The target was a transthyretin-like protein from Thalassophryne amazonica.

Target sequence: MVRTRNVFILQDAHGDPDTHCPLTVKILDAVKGTPAASVALKVSRKGADGEWTQITKGVTDTTGEVHNLVTEEAFTTGVYRVWFDTKTYWKNAGSTPFYEGADVVFEAHAEGHRHYTIALLISPFSYTTTTLFYETQH

Starting nanobody, numbered sequentially rather than by an antibody scheme: EVQLVESGGGLVQAGGSLRLSCVASGITISNHILAWYRQPPGNERDWVATIQRDLIFYADSVKGRFTVSRDNAKNTLYLQMNSLEPEDTATYYCWDFLLDIWGQGTLVTVSS

All structures and outcomes below were computational predictions, and none was tested by experiment.

## Candidate 1: p.His32Leu

Binder His32, in CDR1, only grazed target Phe8. Against the target, the p.His32Leu form was predicted to perform worse than the starting design, which remained the current lead. Leucine found no steady partner, and the pose shifted: binder Val2 reached target Phe8, while binder Leu98 traded target Ala119 for Thr117. These mixed changes did not clearly explain the decline.

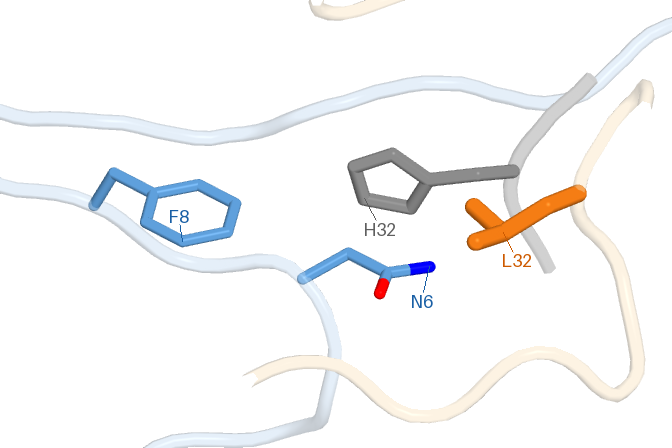
The p.His32Leu swap near target Asn6 and Phe8, with the old side chain gray, the new one orange and target residues blue. The close-ups each come from a single predicted structure, whose polar contacts are dashed; the text goes by what most predictions agree on, which may be fewer bonds.

## Candidate 2: p.Gln52Ser + p.Leu98Glu

Binder Gln52, in CDR2, hydrogen-bonded to target Thr128. In CDR3, Leu98 made a backbone hydrogen bond to target Lys26 and rested against Ala119 and Thr130. Frankly, the double mutant looked like a large step backward in the prediction. No reliable pose emerged. Shortening a hydrogen-bonding side chain or burying a charge could each have been responsible.

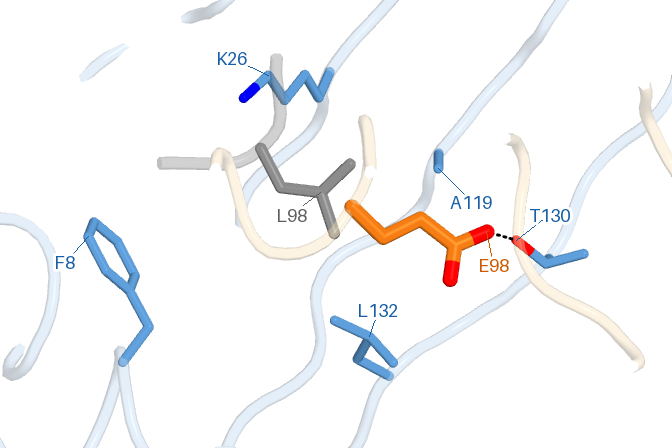
The p.Leu98Glu swap with target Lys26, Ala119, Thr130 and Leu132.

## Candidate 3: p.Leu98His

This swap changed only binder Leu98, which lay against target Ala119 and Thr130. The short version for p.Leu98His: likely much worse binding. The binder could not be placed with confidence, suggesting that a polar ring suited this largely nonpolar patch poorly.

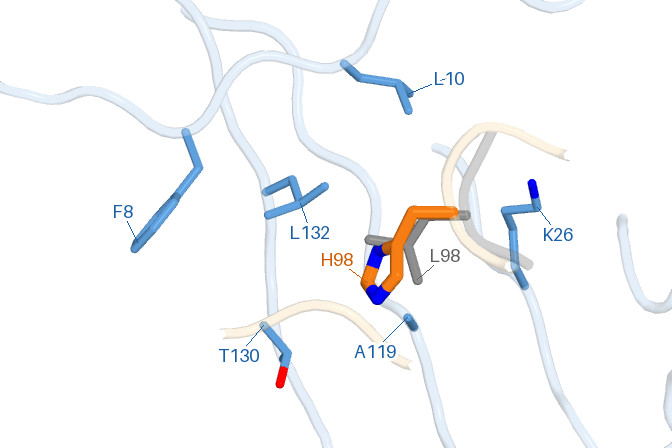
The p.Leu98His swap with target Lys26, Ala119, Thr130 and Leu132.

## Candidate 4: p.Leu98Ile

Binder Leu98, beside target Ala119 and Thr130, was replaced by its isomer. In the model, p.Leu98Ile appeared beneficial to binding, and this candidate became the current lead. In a shifted pose, isoleucine kept the backbone bond to target Lys26 and nestled against Ala119 and Leu132. The site seemed to prefer an aliphatic side chain, with branching nearer the backbone perhaps fitting these strands better.

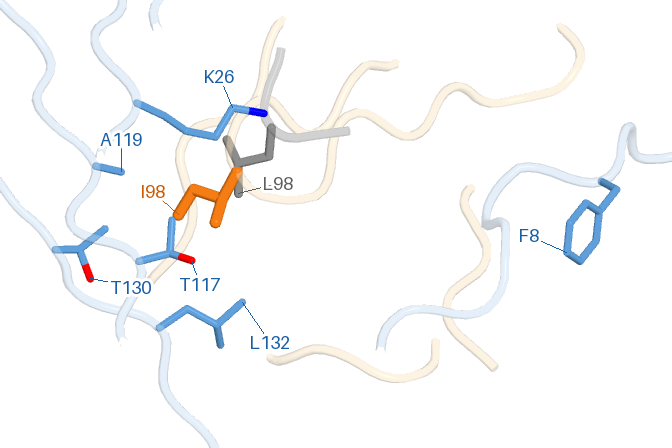
The p.Leu98Ile swap with target Lys26, Ala119, Thr130 and Leu132.

## Candidate 5: p.Phe57Trp

In the current lead, CDR2 residue Phe57 covered target Ala30 and Leu121. When p.Phe57Trp was assessed, the binder was predicted to underperform the current lead. Tryptophan reached the same partners, but the pose moved. Its larger ring may have forced an adjustment without offering anything in return.

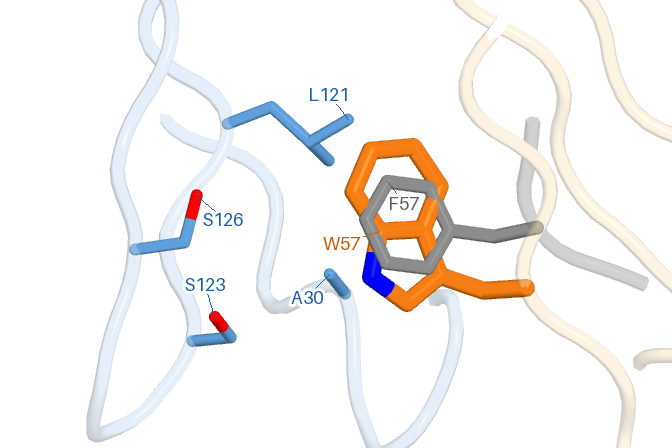
The p.Phe57Trp swap with target Ala30, Leu121, Ser123 and Ser126.

## Candidate 6: p.Phe57Val

The same binder ring, over target Ala30 and Leu121, was exchanged for a small branched side chain. Predicted binding under p.Phe57Val was severely impaired. The model gave no trustworthy pose. Although hydrophobic, valine probably lacked the reach and flat surface needed to cover this patch.

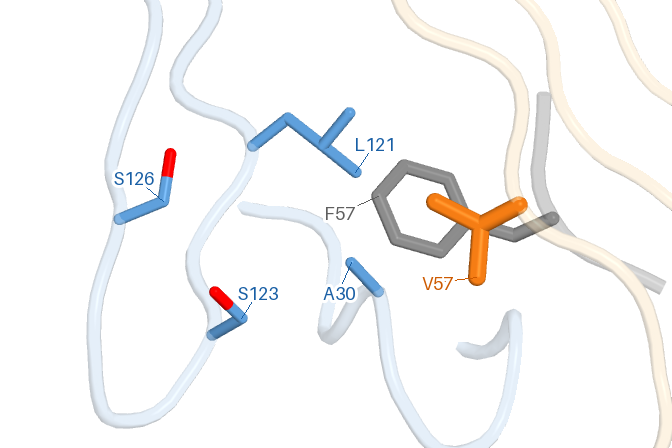
The p.Phe57Val swap with target Ala30, Leu121, Ser123 and Ser126.

## Candidate 7: p.Thr50Val + p.Leu99Pro

Binder Thr50, in CDR2, brushed target Leu28, Gly33 and Leu121, while CDR3 residue Leu99 lightly met target Leu10 and Leu132. Against the target, this form was predicted to perform far worse than the current lead.

The pose shifted, with binder Val50 settling on target Ala30 and Leu121, and binder Ile33 on target Ala119 and Leu121. Pro99 held no steady contact. Proline may have constrained CDR3 enough to outweigh the added packing, but neither swap was tried alone.

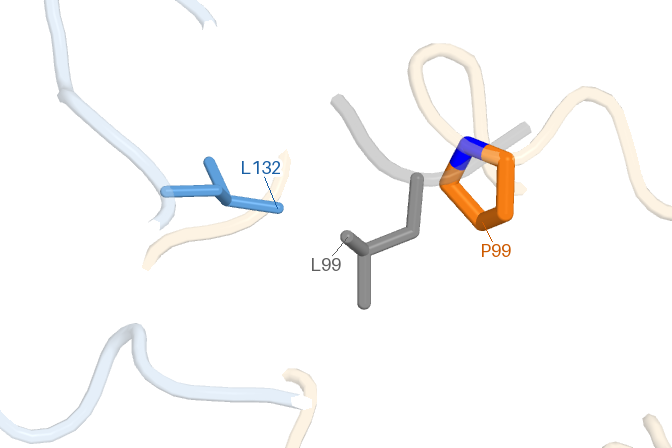
The p.Leu99Pro swap with target Leu132.

## Candidate 8: p.Phe57Tyr

This swap added a hydroxyl to binder Phe57, the ring on target Ala30 and Leu121. Honestly, the modelled p.Phe57Tyr mutant looked like a wash, and the current lead stayed. Tyrosine kept the same partners despite a shift in pose. Alongside the valine and tryptophan results, this suggested that a single aromatic ring was the size that fitted.

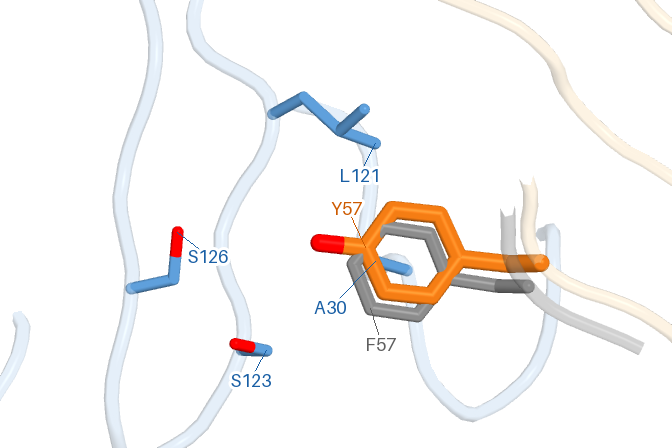
The p.Phe57Tyr swap with target Ala30, Leu121, Ser123 and Ser126.

## Candidate 9: p.Asp100Pro

Binder Asp100, in CDR3, made only glancing contact with target Ile9 and Lys26. The short version for p.Asp100Pro: binding was expected to be far worse. No dependable pose was found. Proline may have distorted the loop, or removing a negative charge near target Lys26 may have mattered.

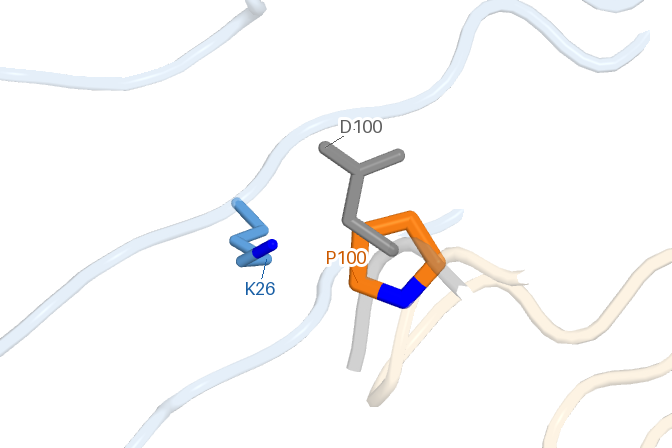
The p.Asp100Pro swap with target Lys26.

## Candidate 10: p.Phe97Thr

Binder Phe97, in CDR3, lay along target strand residues Lys26, Ile27 and Leu28, with a backbone hydrogen bond to Lys26. In the prediction, p.Phe97Thr appeared highly detrimental to binding. The binder's placement became uncertain. Small, polar threonine probably could not replace the ring's broad contact with the strand.

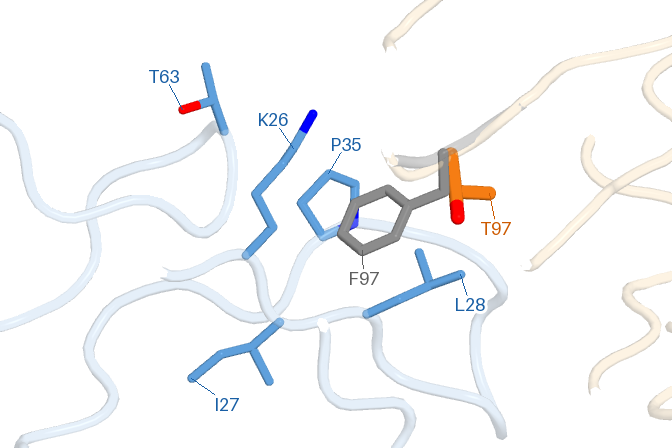
The p.Phe97Thr variant laid onto the earlier design's pose, with target Lys26, Ile27 and Leu28.

## Candidate 11: p.Phe97His

Binder Phe97, against target Lys26 through Leu28, was exchanged for a different aromatic ring. On assessment, the p.Phe97His binder was predicted to underperform the current lead by a wide margin. It had no convincing pose. Aromaticity alone seemed insufficient, since histidine is smaller and much more polar than phenylalanine.

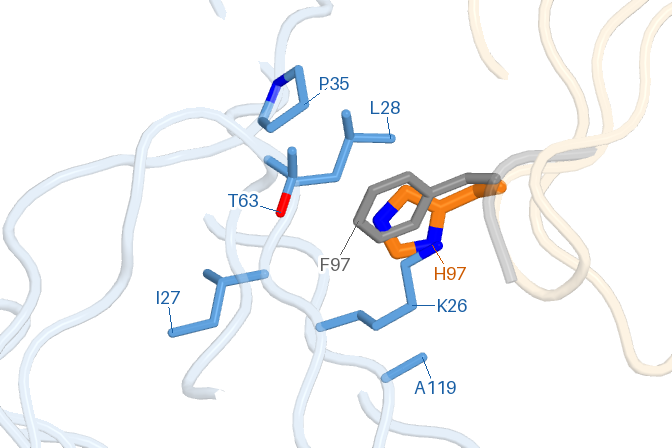
The p.Phe97His variant laid onto the earlier design's pose, with target Lys26, Ile27, Leu28 and Pro35.

## Candidate 12: p.Ile33Met + p.Leu55Thr

Binder Ile33, in CDR1, skimmed target Leu28, Ala119 and Leu121, while CDR2 residue Leu55 leaned on target Thr128. Computed binding under these swaps was greatly impaired.

In a shifted pose, Met33 pressed against target Leu28, Ala119, Leu120 and Leu121, and Thr55 hardly reached target Thr128. Binder Trp95 lost its contact with target Leu28. The longer methionine may have crowded it out, although the swaps' effects could not be separated.

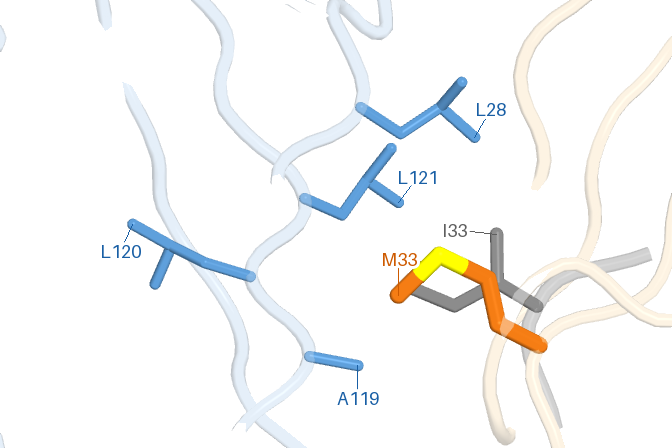
The p.Ile33Met swap with target Leu28, Ala119, Leu120 and Leu121.

## Candidate 13: p.Phe97Ala

The side chain of binder Phe97, spanning target Lys26 through Leu28, became a methyl group. Against the target, the p.Phe97Ala form was predicted to perform far worse than the current lead. No pose could be trusted. Alanine could in principle still form the backbone hydrogen bond, so the missing ring was the likely cause.

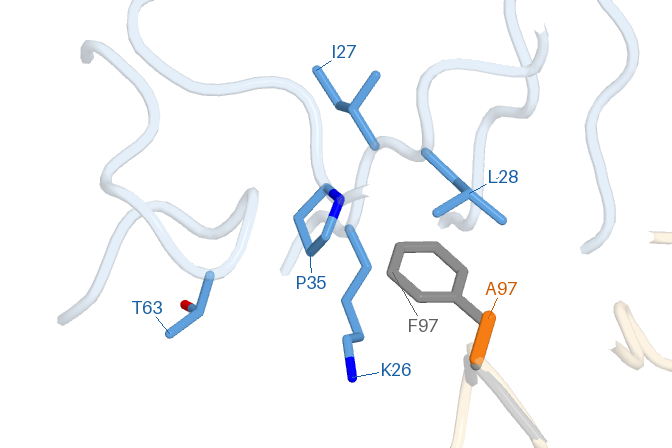
The p.Phe97Ala variant laid onto the earlier design's pose, with target Lys26, Ile27 and Leu28.

## Candidate 14: p.Gln52His

Binder Gln52 touched target Leu121 and hydrogen-bonded to Thr128. The p.Gln52His mutant looked like an improvement in the model and became the current lead, retaining p.Leu98Ile. As the pose shifted, histidine kept the bond to target Thr128 and lay along Thr128, Thr129 and Thr130. A rigid polar ring plausibly suited this threonine stretch, which offers both hydroxyls and nonpolar surface.

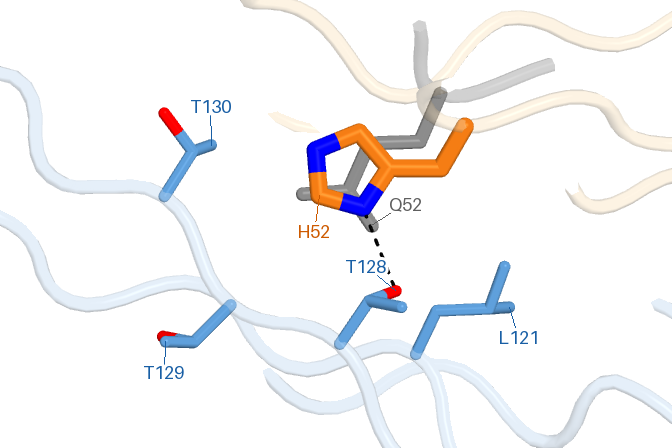
The p.Gln52His swap with target Leu121, Thr128, Thr129 and Thr130.

## Candidate 15: p.Leu55Asn + p.Leu99Ile

In the current lead, binder Leu55 rested on target Thr128, and binder Leu99 on target Val7 and Leu132. The short version for this pair: likely better binding, so both swaps joined the current lead. Asn55 only grazed target Thr128, and Ile99 only brushed target Leu132. These lighter contacts did not explain the gain, and neither swap could be credited alone.

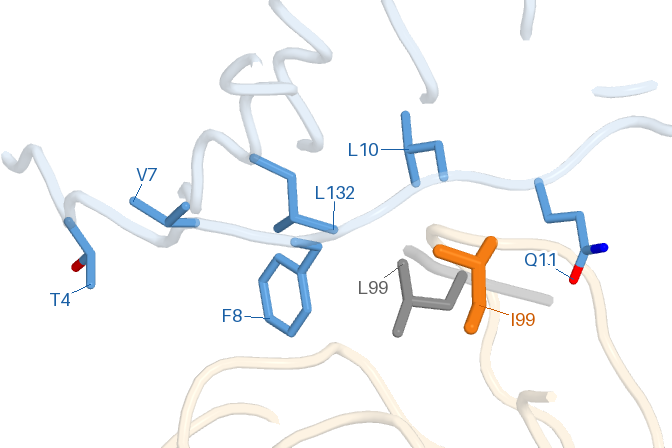
The p.Leu99Ile swap with target Val7, Phe8, Leu10 and Leu132.

## Candidate 16: p.Ile33Asp

Binder Ile33 by now sat against target Ala119 and Leu121. As modelled, p.Ile33Asp appeared detrimental to binding. The binder adopted a different pose, in which aspartate touched target Leu121 and Thr128 and hydrogen-bonded to the latter. That bond probably failed to repay the cost of bringing a charge onto a nonpolar surface.

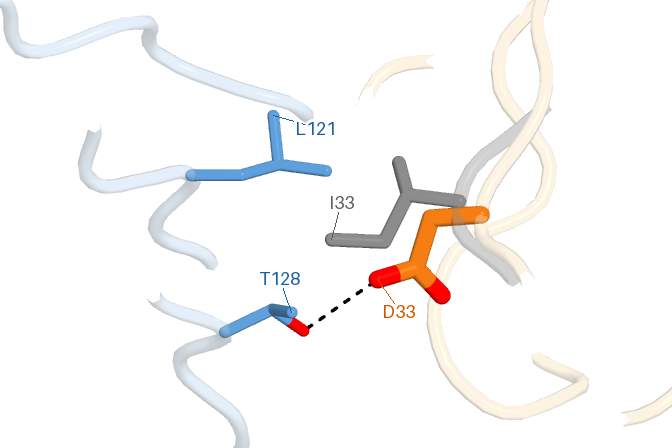
The p.Ile33Asp swap with target Leu121 and Thr128, the old binder laid onto the new pose.

## Candidate 17: p.His52Asn + p.Phe97Gly

Binder His52 hydrogen-bonded to target Thr128 and Thr130, while binder Phe97 covered target Lys26, Ile27, Leu28 and Pro35. With both swaps assessed, the binder was predicted to fall far short of the current lead. Its pose could not be established. Losing the phenyl ring fitted the earlier results at position 97, though asparagine may also have contributed.

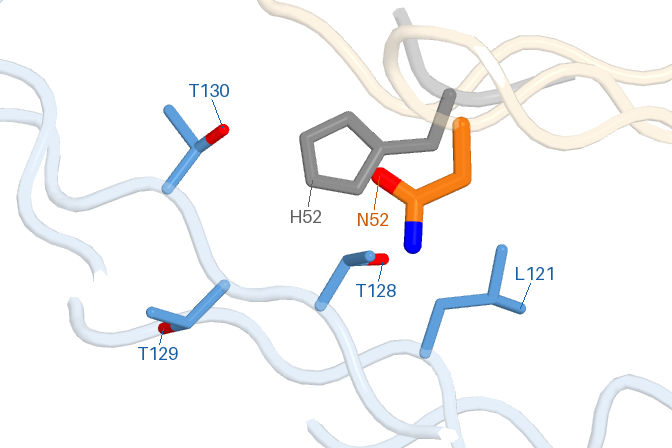
The p.His52Asn swap laid onto the earlier design's pose, with target Thr128, Thr129 and Thr130.

## Candidate 18: p.Phe57Val

This swap recurred in the updated lead, where binder Phe57 still covered target Ala30 and Leu121. Predicted binding under p.Phe57Val was sharply impaired. Valine retained only target Ala30. Binder Ile33 also lost target Leu121, while binder His52 lost its hydrogen bond to target Thr130 and binder Ile98 its packing there. The ring therefore seemed to steady the interface well beyond its own contacts.

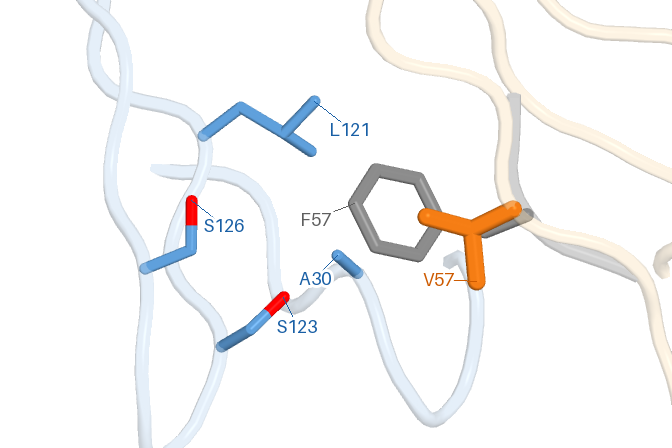
The p.Phe57Val swap with target Ala30, Leu121, Ser123 and Ser126.

## Final design and target preferences

Candidate 15 was the best overall, carrying p.Gln52His + p.Leu55Asn + p.Leu98Ile + p.Leu99Ile. It was predicted to be far better than the starting design, with a confidently modelled interface.

Final sequence: EVQLVESGGGLVQAGGSLRLSCVASGITISNHILAWYRQPPGNERDWVATIHRDNIFYADSVKGRFTVSRDNAKNTLYLQMNSLEPEDTATYYCWDFIIDIWGQGTLVTVSS

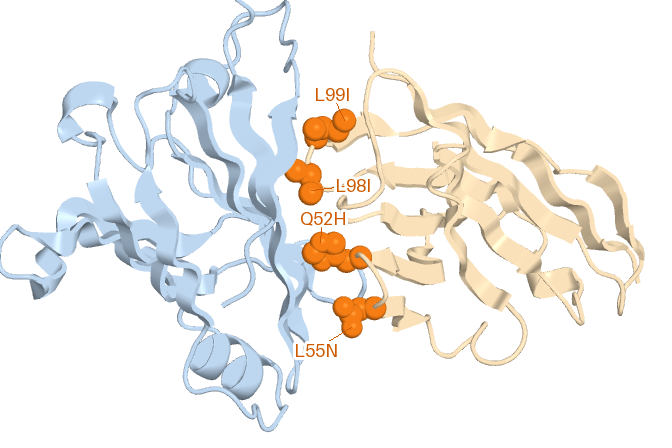
The final complex, with the target pale blue, the binder pale orange and side chains that differ from the start as orange spheres.

The predictions favored a binder that covered the target's nonpolar strand surface and hydrogen-bonded on either side of it. In CDR3, that meant phenylalanine at 97 over target Lys26 through Leu28 and Pro35, and an aliphatic residue at 98, preferably isoleucine, against target Ala119, Thr130 and Leu132. Both made backbone hydrogen bonds to target Lys26. In CDR2, phenylalanine or tyrosine at 57 suited target Ala30 and Leu121, and histidine at 52 suited target Thr128 through Thr130. Binder Asn55 and Ile99 were favored as a pair, for unclear reasons.

Binder Ile33 and Thr50 added packing around target Leu121, and binder His32 met target Leu132. Binder Asn31, Tyr37, Trp47 and Trp95 also contributed contacts but were never varied.

The predictions disfavored small or polar residues at 97, polar ones at 98, valine or tryptophan at 57, aspartate at 33, leucine at 32, and proline at 100 and possibly 99. Extra contacts alone were a poor guide: the favored designs kept the aromatic anchors at 57 and 97 and adjusted the side chains around them.